# Minibinder replacements against a Ruminococcus helix-turn-helix protein

The surface covered by the binder ran along the target's N-terminal helical stretch, where nonpolar side chains were interspersed with charged ones, and extended to an arginine-bearing patch from later in the chain. The target was a sigma factor-like helix-turn-helix DNA-binding protein from Ruminococcus, possibly one domain of it, and the binder was an 82-residue minibinder. All structures and effects on binding were computed rather than measured, and may be mistaken.

Target sequence: MTLEQMETSAWLNRAFYKDKKVRALRSLLERDRARAQGLTVNHGGVDKGRSDSRGNGVEAAMQICAETSEAYDKALCEYNAMRREVSQVINGMRDDELEAIFIYRYLDGLSMEEIAERMHYDRSTIQRKHKAGLEKVATQCNTMPLHATAQV

Starting binder: SDEEIEEKKAALARLIDRAEYEIKKSNADDDDIEILYDMIKLGKKLLKNGTLDELERIIKALLVMLDINFDDSFFKEILSRN

Here is the predicted structure of the unmutated complex.
């Protein structure tokens, strides 16, 4: 692969990474909410004047939920923006077959084997078409290496 | 400048070593591992004769791919909140 193809692949994969982040935060938020709800049920129903530390525990759990909810909303916004940008780059290709491969790979997260099965190709054929598609995206699109965001 | 180039070469060499280590220890997606090996191969060539621009670009691309497949510091933080 060329440096331009490597940069293009890394940039396209950022939508998938943001999707992983959104899913992880959604799961964490569900757990945080369940924990806070369990504390509320255990204390709100029976705990009247038992311990002043109960209020601190519920407040702490609610604060964690709020922080996780804010992180989730931010991650979801970033994912939606990145997904739209990746979709526009893919739709800008003038090759229906390459568009399907790239949608499967970078938006749906399928393996090259799974793509090959769906499109009735050998895996090696999908890999070659993927590399050609990376070159096409790198040359036709203004999505420059500047969109690679990792810092050292 | 030559000083900046040597700094980026040192950073790239460390990233290549990390990538080779992580690949050996991981069952990450085989398709991403193939891309990582191609990046390592090009990275080793650029250690010898890479321009500053090429070194910066391969470093950024390699970091993104490593973060996707092996760096789970965000996910470790999430899991530790149990």
């Amino acid at each position: 692969m060329t440096l331009e193809q490597m940069e293009t692949s890394a940039w396209l994969n950022r939508a998938f990474y943001k999707d992983k982040k959104v899913r992880a935060l959604r799961s964490l938020l569900e757990r945080d909410r369940a924990r806070a709800q369990g504390l509320t049920v255990n204390h709100g129903g029976v705990d009247k004047g038992r311990s002043d530390s109960r209020g601190n525990g519920v407040e702490a759990a609610m604060q964690i939920c709020a922080e996780t909810s804010e992180a989730y909303d931010k991650a979801l916004c970033e994912y939606n923006a990145m997904r739209r940008e990746v979709s526009q780059v893919i739709n800008g290709m003038r090759d229906d077959e390459l568009e399907a491969i790239f949608i499967y790979r970078y938006l749906d997260g399928l393996s090259m084997e799974e793509i090959a099965e769906r499109m009735h190709y050998d895996r090696s054929t999908i890999q070659r078409k993927h590399k050609a598609g990376l070159e096409k995206v790198a040359t036709q699109c203004n999505t420059m290496p500047l969109h690679a965001t990792a810092q050292v | 400048s030559d000083e900046e180039i040597e700094e980026k070469k040192a950073a790239l060499a460390r990233l290549i070593d990390r990538a080779e280590y992580e690949i050996k220890k991981s069952n990450a997606d085989d398709d991403d591992i193939e891309i990582l090996y191609d990046m390592i191969k090009l990275g080793k060539k650029l250690l010898k004769n890479g321009t500053l621009d090429e070194l910066e670009r391969i470093i950024k691309a390699l970091l993104v791919m490593l973060d996707i497949n092996f760096d789970d510091s965000f996910f470790k933080e999430i899991l530790s909140r149990n």

At the start, the binder's second helix and the preceding loop faced target R105, M112, R123 and M6. Its third helix followed the target from L3 to Y17, and its fourth continued from K20 to L28. Each variant was compared with the baseline, the best design up to that point. All replacements were in the binder.

## D31→Q and N82→G

Binder D31, in helix 2, formed a salt bridge with target R123, lay against M112 and hydrogen-bonded to its backbone. The binder's terminal N82 only grazed target R31 and R35.

The pair was predicted to be deleterious. In a shifted pose, Q31 met target R105 and S111, G82 had no lasting contact, and binder D29 and F74 lost their partners. Removing a negative charge from a basic patch was a plausible cause, although the replacements were not separated.

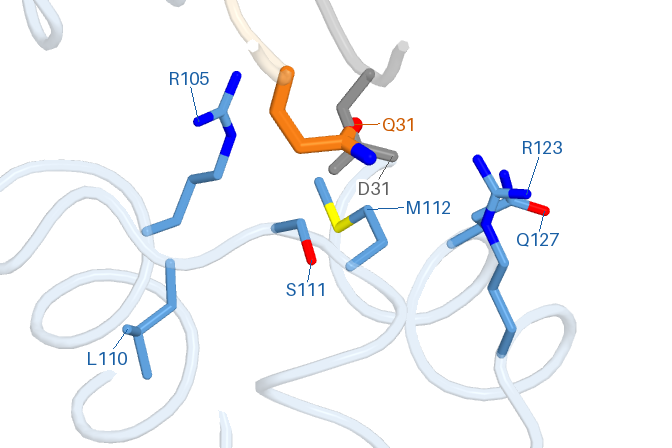
D31→Q near target R105, S111, M112 and R123, with the old side chain in gray, the new one in orange and target residues in blue. Each close-up shows one of several predicted models, with close polar atoms joined by dashes; the text goes by what most predictions agree on, which may be fewer bonds.

## M39→F and I58→E

Binder M39 in helix 2 rested against target M6, and binder I58 in helix 3 against target L3.

This variant was predicted to be strongly deleterious, and it could not be placed reliably on the target. A rigid ring may have fitted poorly where methionine could flex, or a carboxylate may have been costly beside leucine.

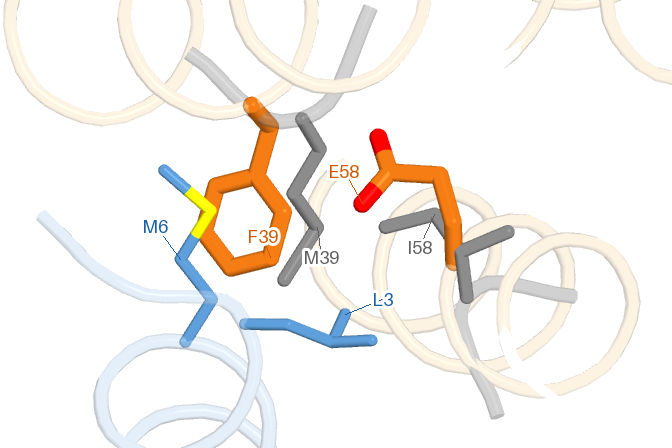
M39→F and I58→E with target L3 and M6.

## D38→N and R57→K

Binder D38 in helix 2 brushed target M1 and M6. Binder R57 in helix 3 lay against target L3 and E7 and formed salt bridges with E4 and E7.

Although both replacements were conservative, their predicted effect was strongly deleterious, with no dependable binding geometry. Lysine kept the charge but lacked arginine's reach and broad hydrogen-bonding group, which may have mattered between the glutamates.

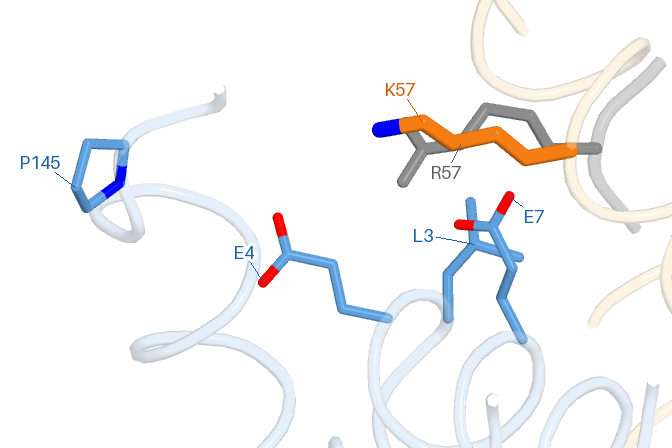
R57→K with target L3, E4 and E7.

## D29→Y and R57→Q

Binder D29, in the loop before helix 2, paired with target R105, while binder R57 paired with target E4 and E7.

The prediction was strongly deleterious, and the binder's position became uncertain. Neither new side chain could form a salt bridge, so charge pairing probably suffered at both sites.

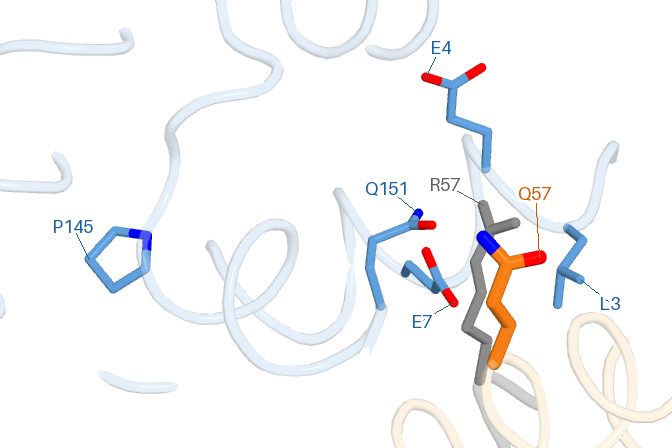
R57→Q beside target L3, E4 and E7.

## R57→S, L63→I and D67→L

All three sites lay in binder helix 3. R57 bridged target E4 and E7, L63 had no persistent contact, and D67 skimmed target Y17.

Together the replacements were predicted to be deleterious. S57 still touched target L3 and hydrogen-bonded to E7, L67 settled against target Y17, and I63 stayed clear. The pose moved: binder I68 gained target F16 and K20, while binder A61, M65 and F74 lost contacts. The new interactions apparently did not make up for the lost salt bridges and packing.

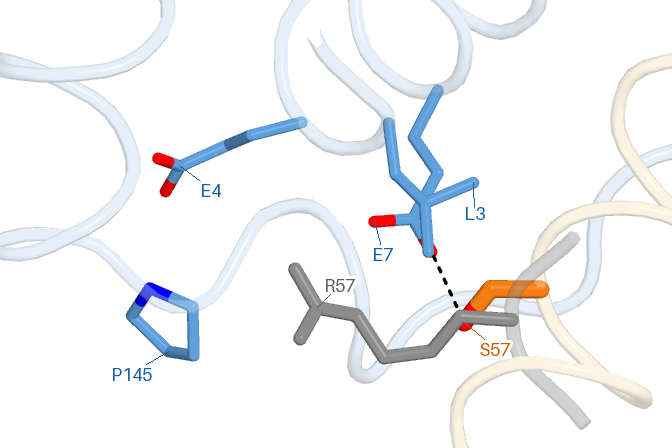
R57→S near target L3, E4 and E7.

## R57→L and D67→Y

Here hydrophobic residues replaced binder R57, the partner of target E4 and E7, and binder D67, at the edge of target Y17.

The combination was predicted to be strongly deleterious and gave no trustworthy pose. Leucine could mimic the nonpolar stem of arginine but offered the glutamates nothing, a likely contributor.

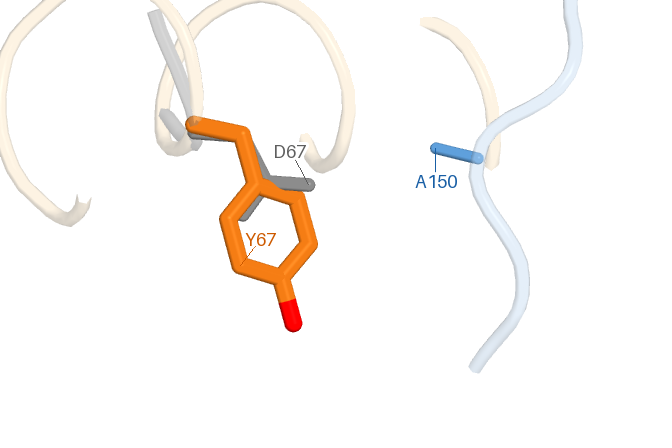
D67→Y with target A150, the variant laid onto the earlier design's pose.

## E34→S and R57→H

Binder E34 in helix 2 formed a salt bridge with target R123 and a hydrogen bond with Q127. Binder R57 engaged the acidic pair near the target's N terminus.

A strongly deleterious effect was predicted, with the docking left unresolved. Serine and the mostly uncharged histidine were both shorter than their predecessors and probably could not maintain those links.

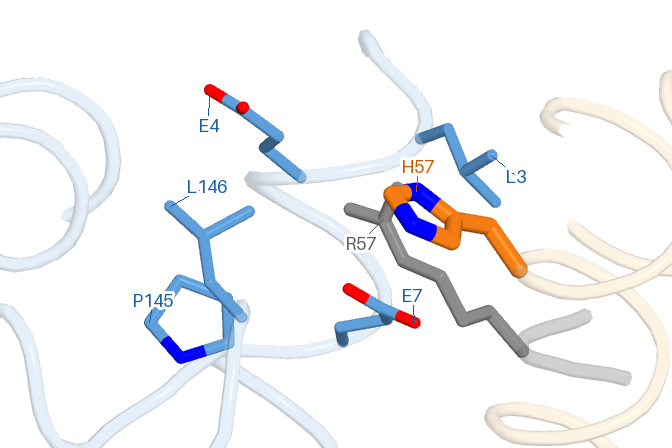
R57→H alongside target L3, E4 and E7.

## V64→P and F74→V

Binder V64 in helix 3 covered target A10, and binder F74 in helix 4 lay across target K21 and L25.

These replacements were predicted to be deleterious. The binder shifted, leaving P64 just within reach of target Y17 and V74 without a partner. Binder D29, F75 and V64's neighbors were not spared equally: D29 lost target R105, F75 lost A24, and binder I78 lost L28. Proline may have distorted helix 3, while valine was probably too short to replace the ring.

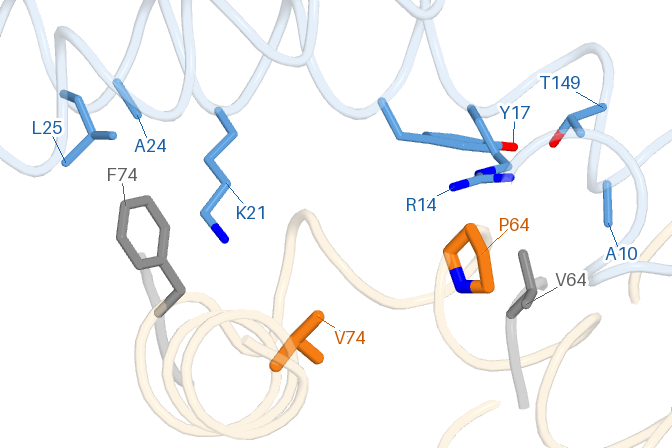
V64→P and F74→V with target A10, Y17, K21 and L25.

## D38→P and R81→N

Binder D38 lightly touched target M1 and M6, and binder R81 in helix 4 leaned on target L28.

The variant came out as deleterious in the prediction. P38 grazed target M6 and N81 lost contact. As the pose changed, binder D29 and D32 parted from target R105, and binder E34 from target Q127. Proline, which lacks a backbone amide hydrogen, may have disturbed the helix that positioned this acidic cluster.

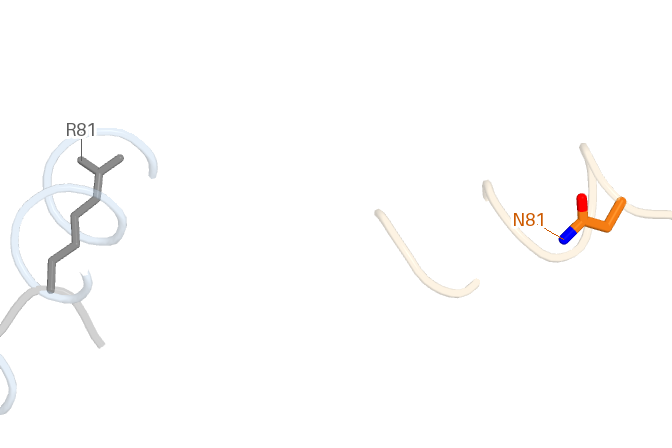
R81→N with the old binder laid onto the new pose and no target residue close enough to be drawn.

## I35→L, L42→M and V64→I

In binder helix 2, I35 only skirted target M1 and S9, while L42 contacted L3 and M6. Binder V64 sat on target A10.

This set was predicted to be beneficial and became the baseline. L35 nestled against target M1 and M6, M42 kept M6 but gave up L3, and I64 reached R14 as well as A10. Modest reshaping of hydrophobic side chains seemed to improve the fit, though no single replacement could be credited.

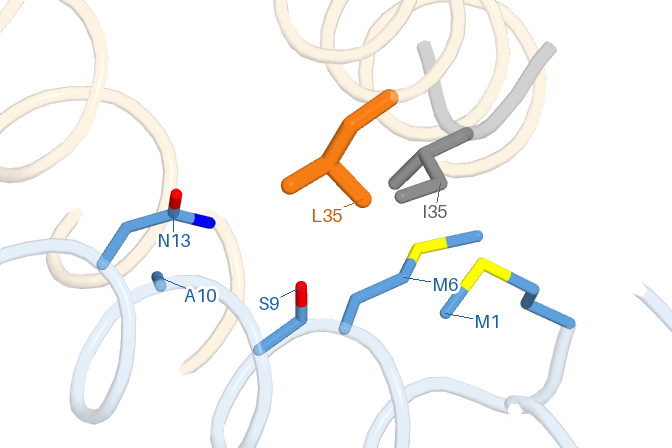
I35→L among target M1, M6 and S9.

## I64→F and L79→E

Binder I64 now spanned target A10 and R14. Binder L79 in helix 4 had only a glancing contact with target R31.

The result was predicted to be neutral, so the baseline stood. F64 retained target A10 but not R14, and E79 made no lasting contact. Binder F75, R81 and N82 gained interactions while binder I68 lost target N13, so gains and losses may have balanced.

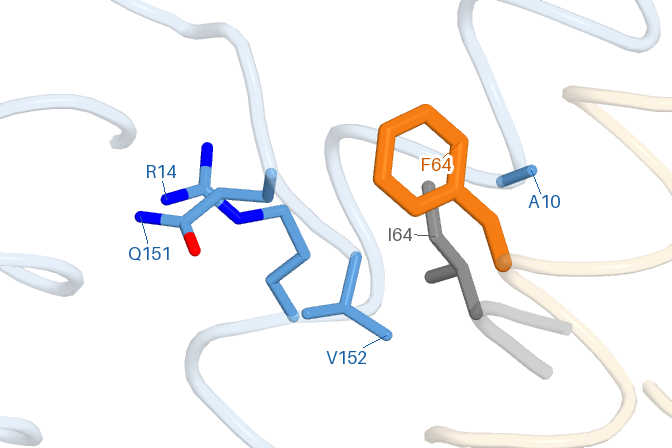
I64→F near target A10 and R14.

## E54→R and I64→Y

Both sites were in binder helix 3, with E54 against target L3 and I64 against target A10 and R14.

The prediction for this pair was deleterious. Yet R54 kept target L3, Y64 added V152 to the earlier partners, and binder R57 regained a salt bridge with target E4. The contacts did not explain the decline.

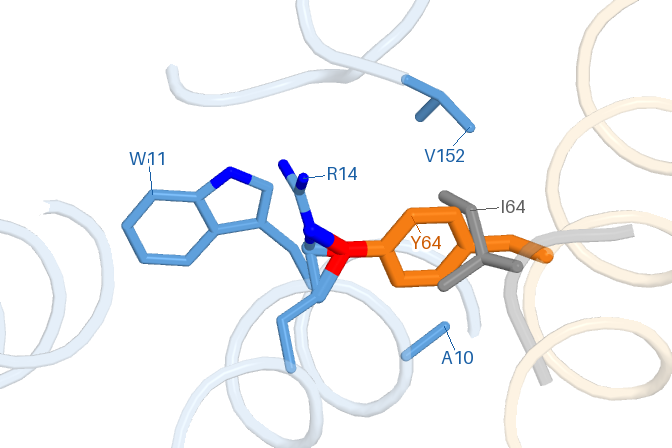
I64→Y with target A10, R14 and V152.

## D30→K and I78→V

Binder D30 in helix 2 had no consistent target contact, and binder I78 in helix 4 rested on target L28.

The two were predicted to be beneficial and were carried forward. K30 lay near the like-charged target R123, and V78 only brushed target L25. Neither contact accounted for the gain.

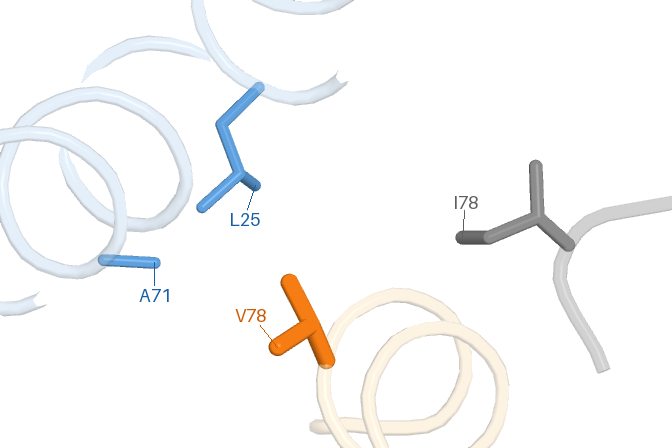
I78→V with target L25 and A71, the old binder laid onto the new pose.

## K30→E and M39→V

Binder K30 sat close to target R123, and binder M39 lay against target M6.

This variant was predicted to be strongly deleterious. E30 hardly engaged target R123, and V39 still touched M6, but binder D29 and D31 lost their salt bridges to target R105, as did binder E34 to target R123. Another acid may have crowded the acidic cluster, or the β-branched valine may have altered how helix 2 sat.

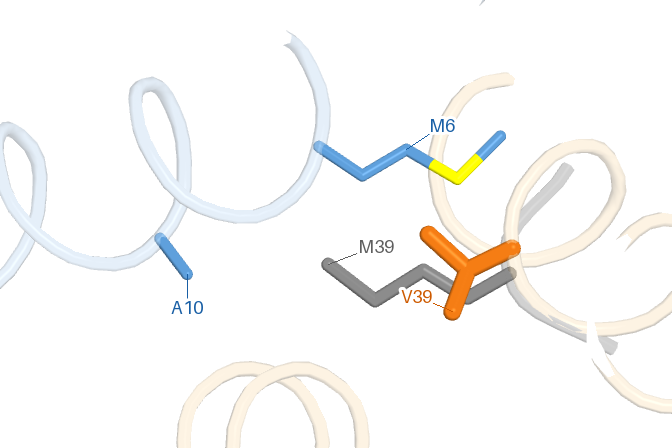
M39→V beside target M6 and A10.

## D32→E, M39→K and F74→L

Binder D32 in helix 2 paired with target R105. Binder M39 covered target M6, and binder F74 covered target K21 and L25.

The three together were predicted to be strongly deleterious, and no credible pose emerged. A charge beside target M6 was one likely cost, though the longer acid and the missing ring could also have contributed.

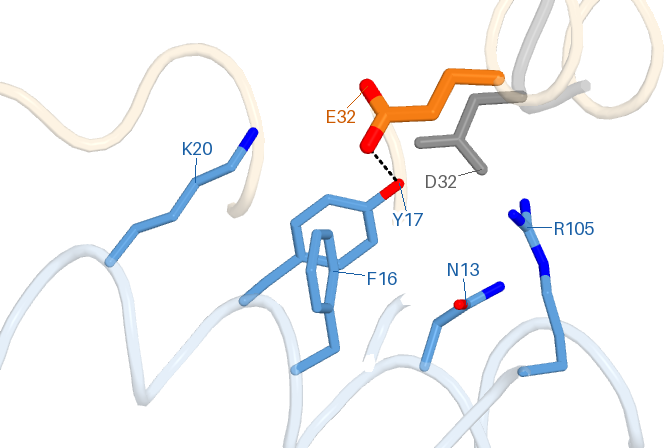
D32→E near target Y17, K20 and R105.

## A19→S and N82→G

Neither binder A19, in helix 1, nor the binder's terminal N82 held a steady contact with the target.

A beneficial effect was predicted, making this the new baseline. S19 remained off the interface, while G82 made a backbone hydrogen bond with target R35. Binder V78 gained one with target R31, and binder R57 again bridged to target E4. Glycine's flexibility may have helped the terminus settle, but the same replacement had found no partner alongside D31→Q, so any benefit probably depended on context.

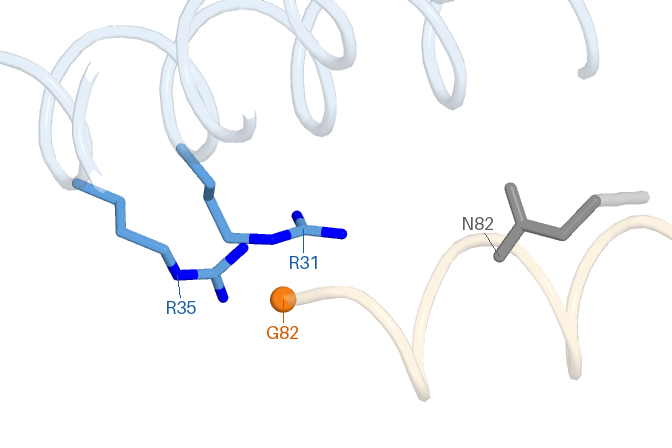
N82→G with target R31 and R35, the old binder laid onto the new pose.

## I64→V, D67→N and F75→A

Binder I64 contacted target A10 and R14, and binder D67 grazed target Y17. Binder F75 in helix 4 lay among target Y17, K20, K21 and A24.

The set was predicted to be deleterious. V64 kept only target A10 and A75 lost contact, although N67 met target Y17 and made a backbone hydrogen bond with K20. In the shifted pose, binder M42 reached target L3, but binder L35 lost M6 and S9 and binder R57 lost E4. Reduced hydrophobic coverage was the likeliest explanation.

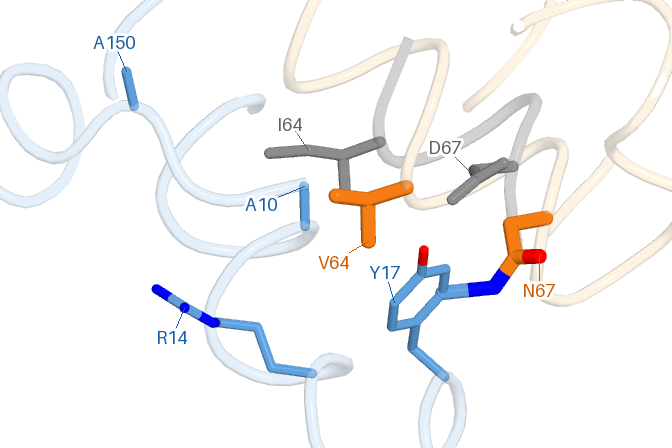
I64→V and D67→N with target A10, R14 and Y17.

## D31→E, D32→E and K60→R

Binder D31 bridged target R105 and R123 and hydrogen-bonded to the M112 backbone, while binder D32 paired with target R105. Binder K60 in helix 3 skimmed the target's C-terminal tail.

Despite preserving every charge, the variant was predicted to be deleterious. E31 kept target R123 and M112 but lost its salt bridge to R105, and E32 turned toward target Y17 and K20. R60 paired with target E7, while binder R57 lost target E4 and binder E34 lost target Q127. The longer acids seemed to fit less well around target R105.

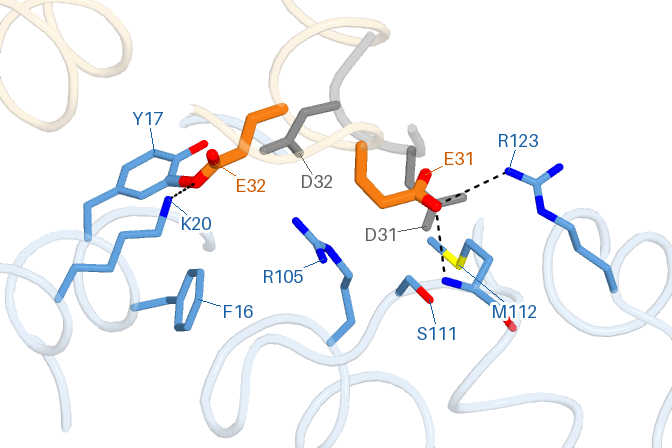
D31→E and D32→E with target Y17, K20, R105, M112 and R123.

## The resulting design and the target's preferences

The best design carried A19→S, D30→K, I35→L, L42→M, V64→I, I78→V and N82→G. Its predicted binding was far better than that of the starting binder, and its interface was modeled with confidence.

Final binder: SDEEIEEKKAALARLIDRSEYEIKKSNADKDDIELLYDMIKMGKKLLKNGTLDELERIIKALLIMLDINFDDSFFKEVLSRG

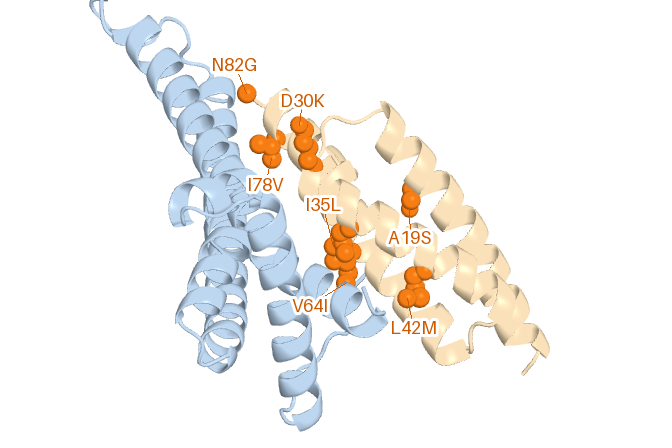
The final complex, with the target in pale blue, the binder in pale orange and side chains that differ from the start as orange spheres.

Because replacements were always combined, preferences at single positions remained inferences. The predictions favored complementary charges at separate sites. Binder D29, D31, D32 and E34 served the basic patch of target R105 and R123, with short aspartates preferred at 31 and 32. Binder R57 served target E4 and E7, and every variant that replaced it was predicted to be deleterious, even the one with lysine.

Around target M1, L3 and M6, the predictions favored aliphatic side chains: binder L35, M39, M42 and I58. All variants that replaced M39 fared much worse. Binder I64 suited target A10 and R14, although phenylalanine was tolerated in one pairing. Further along, binder I68, F74 and F75 covered the stretch from target N13 to L25, while binder V78, R81 and G82 held the end from target L28 to R35.

The predictions argued against prolines in the contacting helices, charges replacing hydrophobic residues beside target L3 and M6, smaller side chains at binder 74 and 75, and removing or lengthening the acids that faced target R105.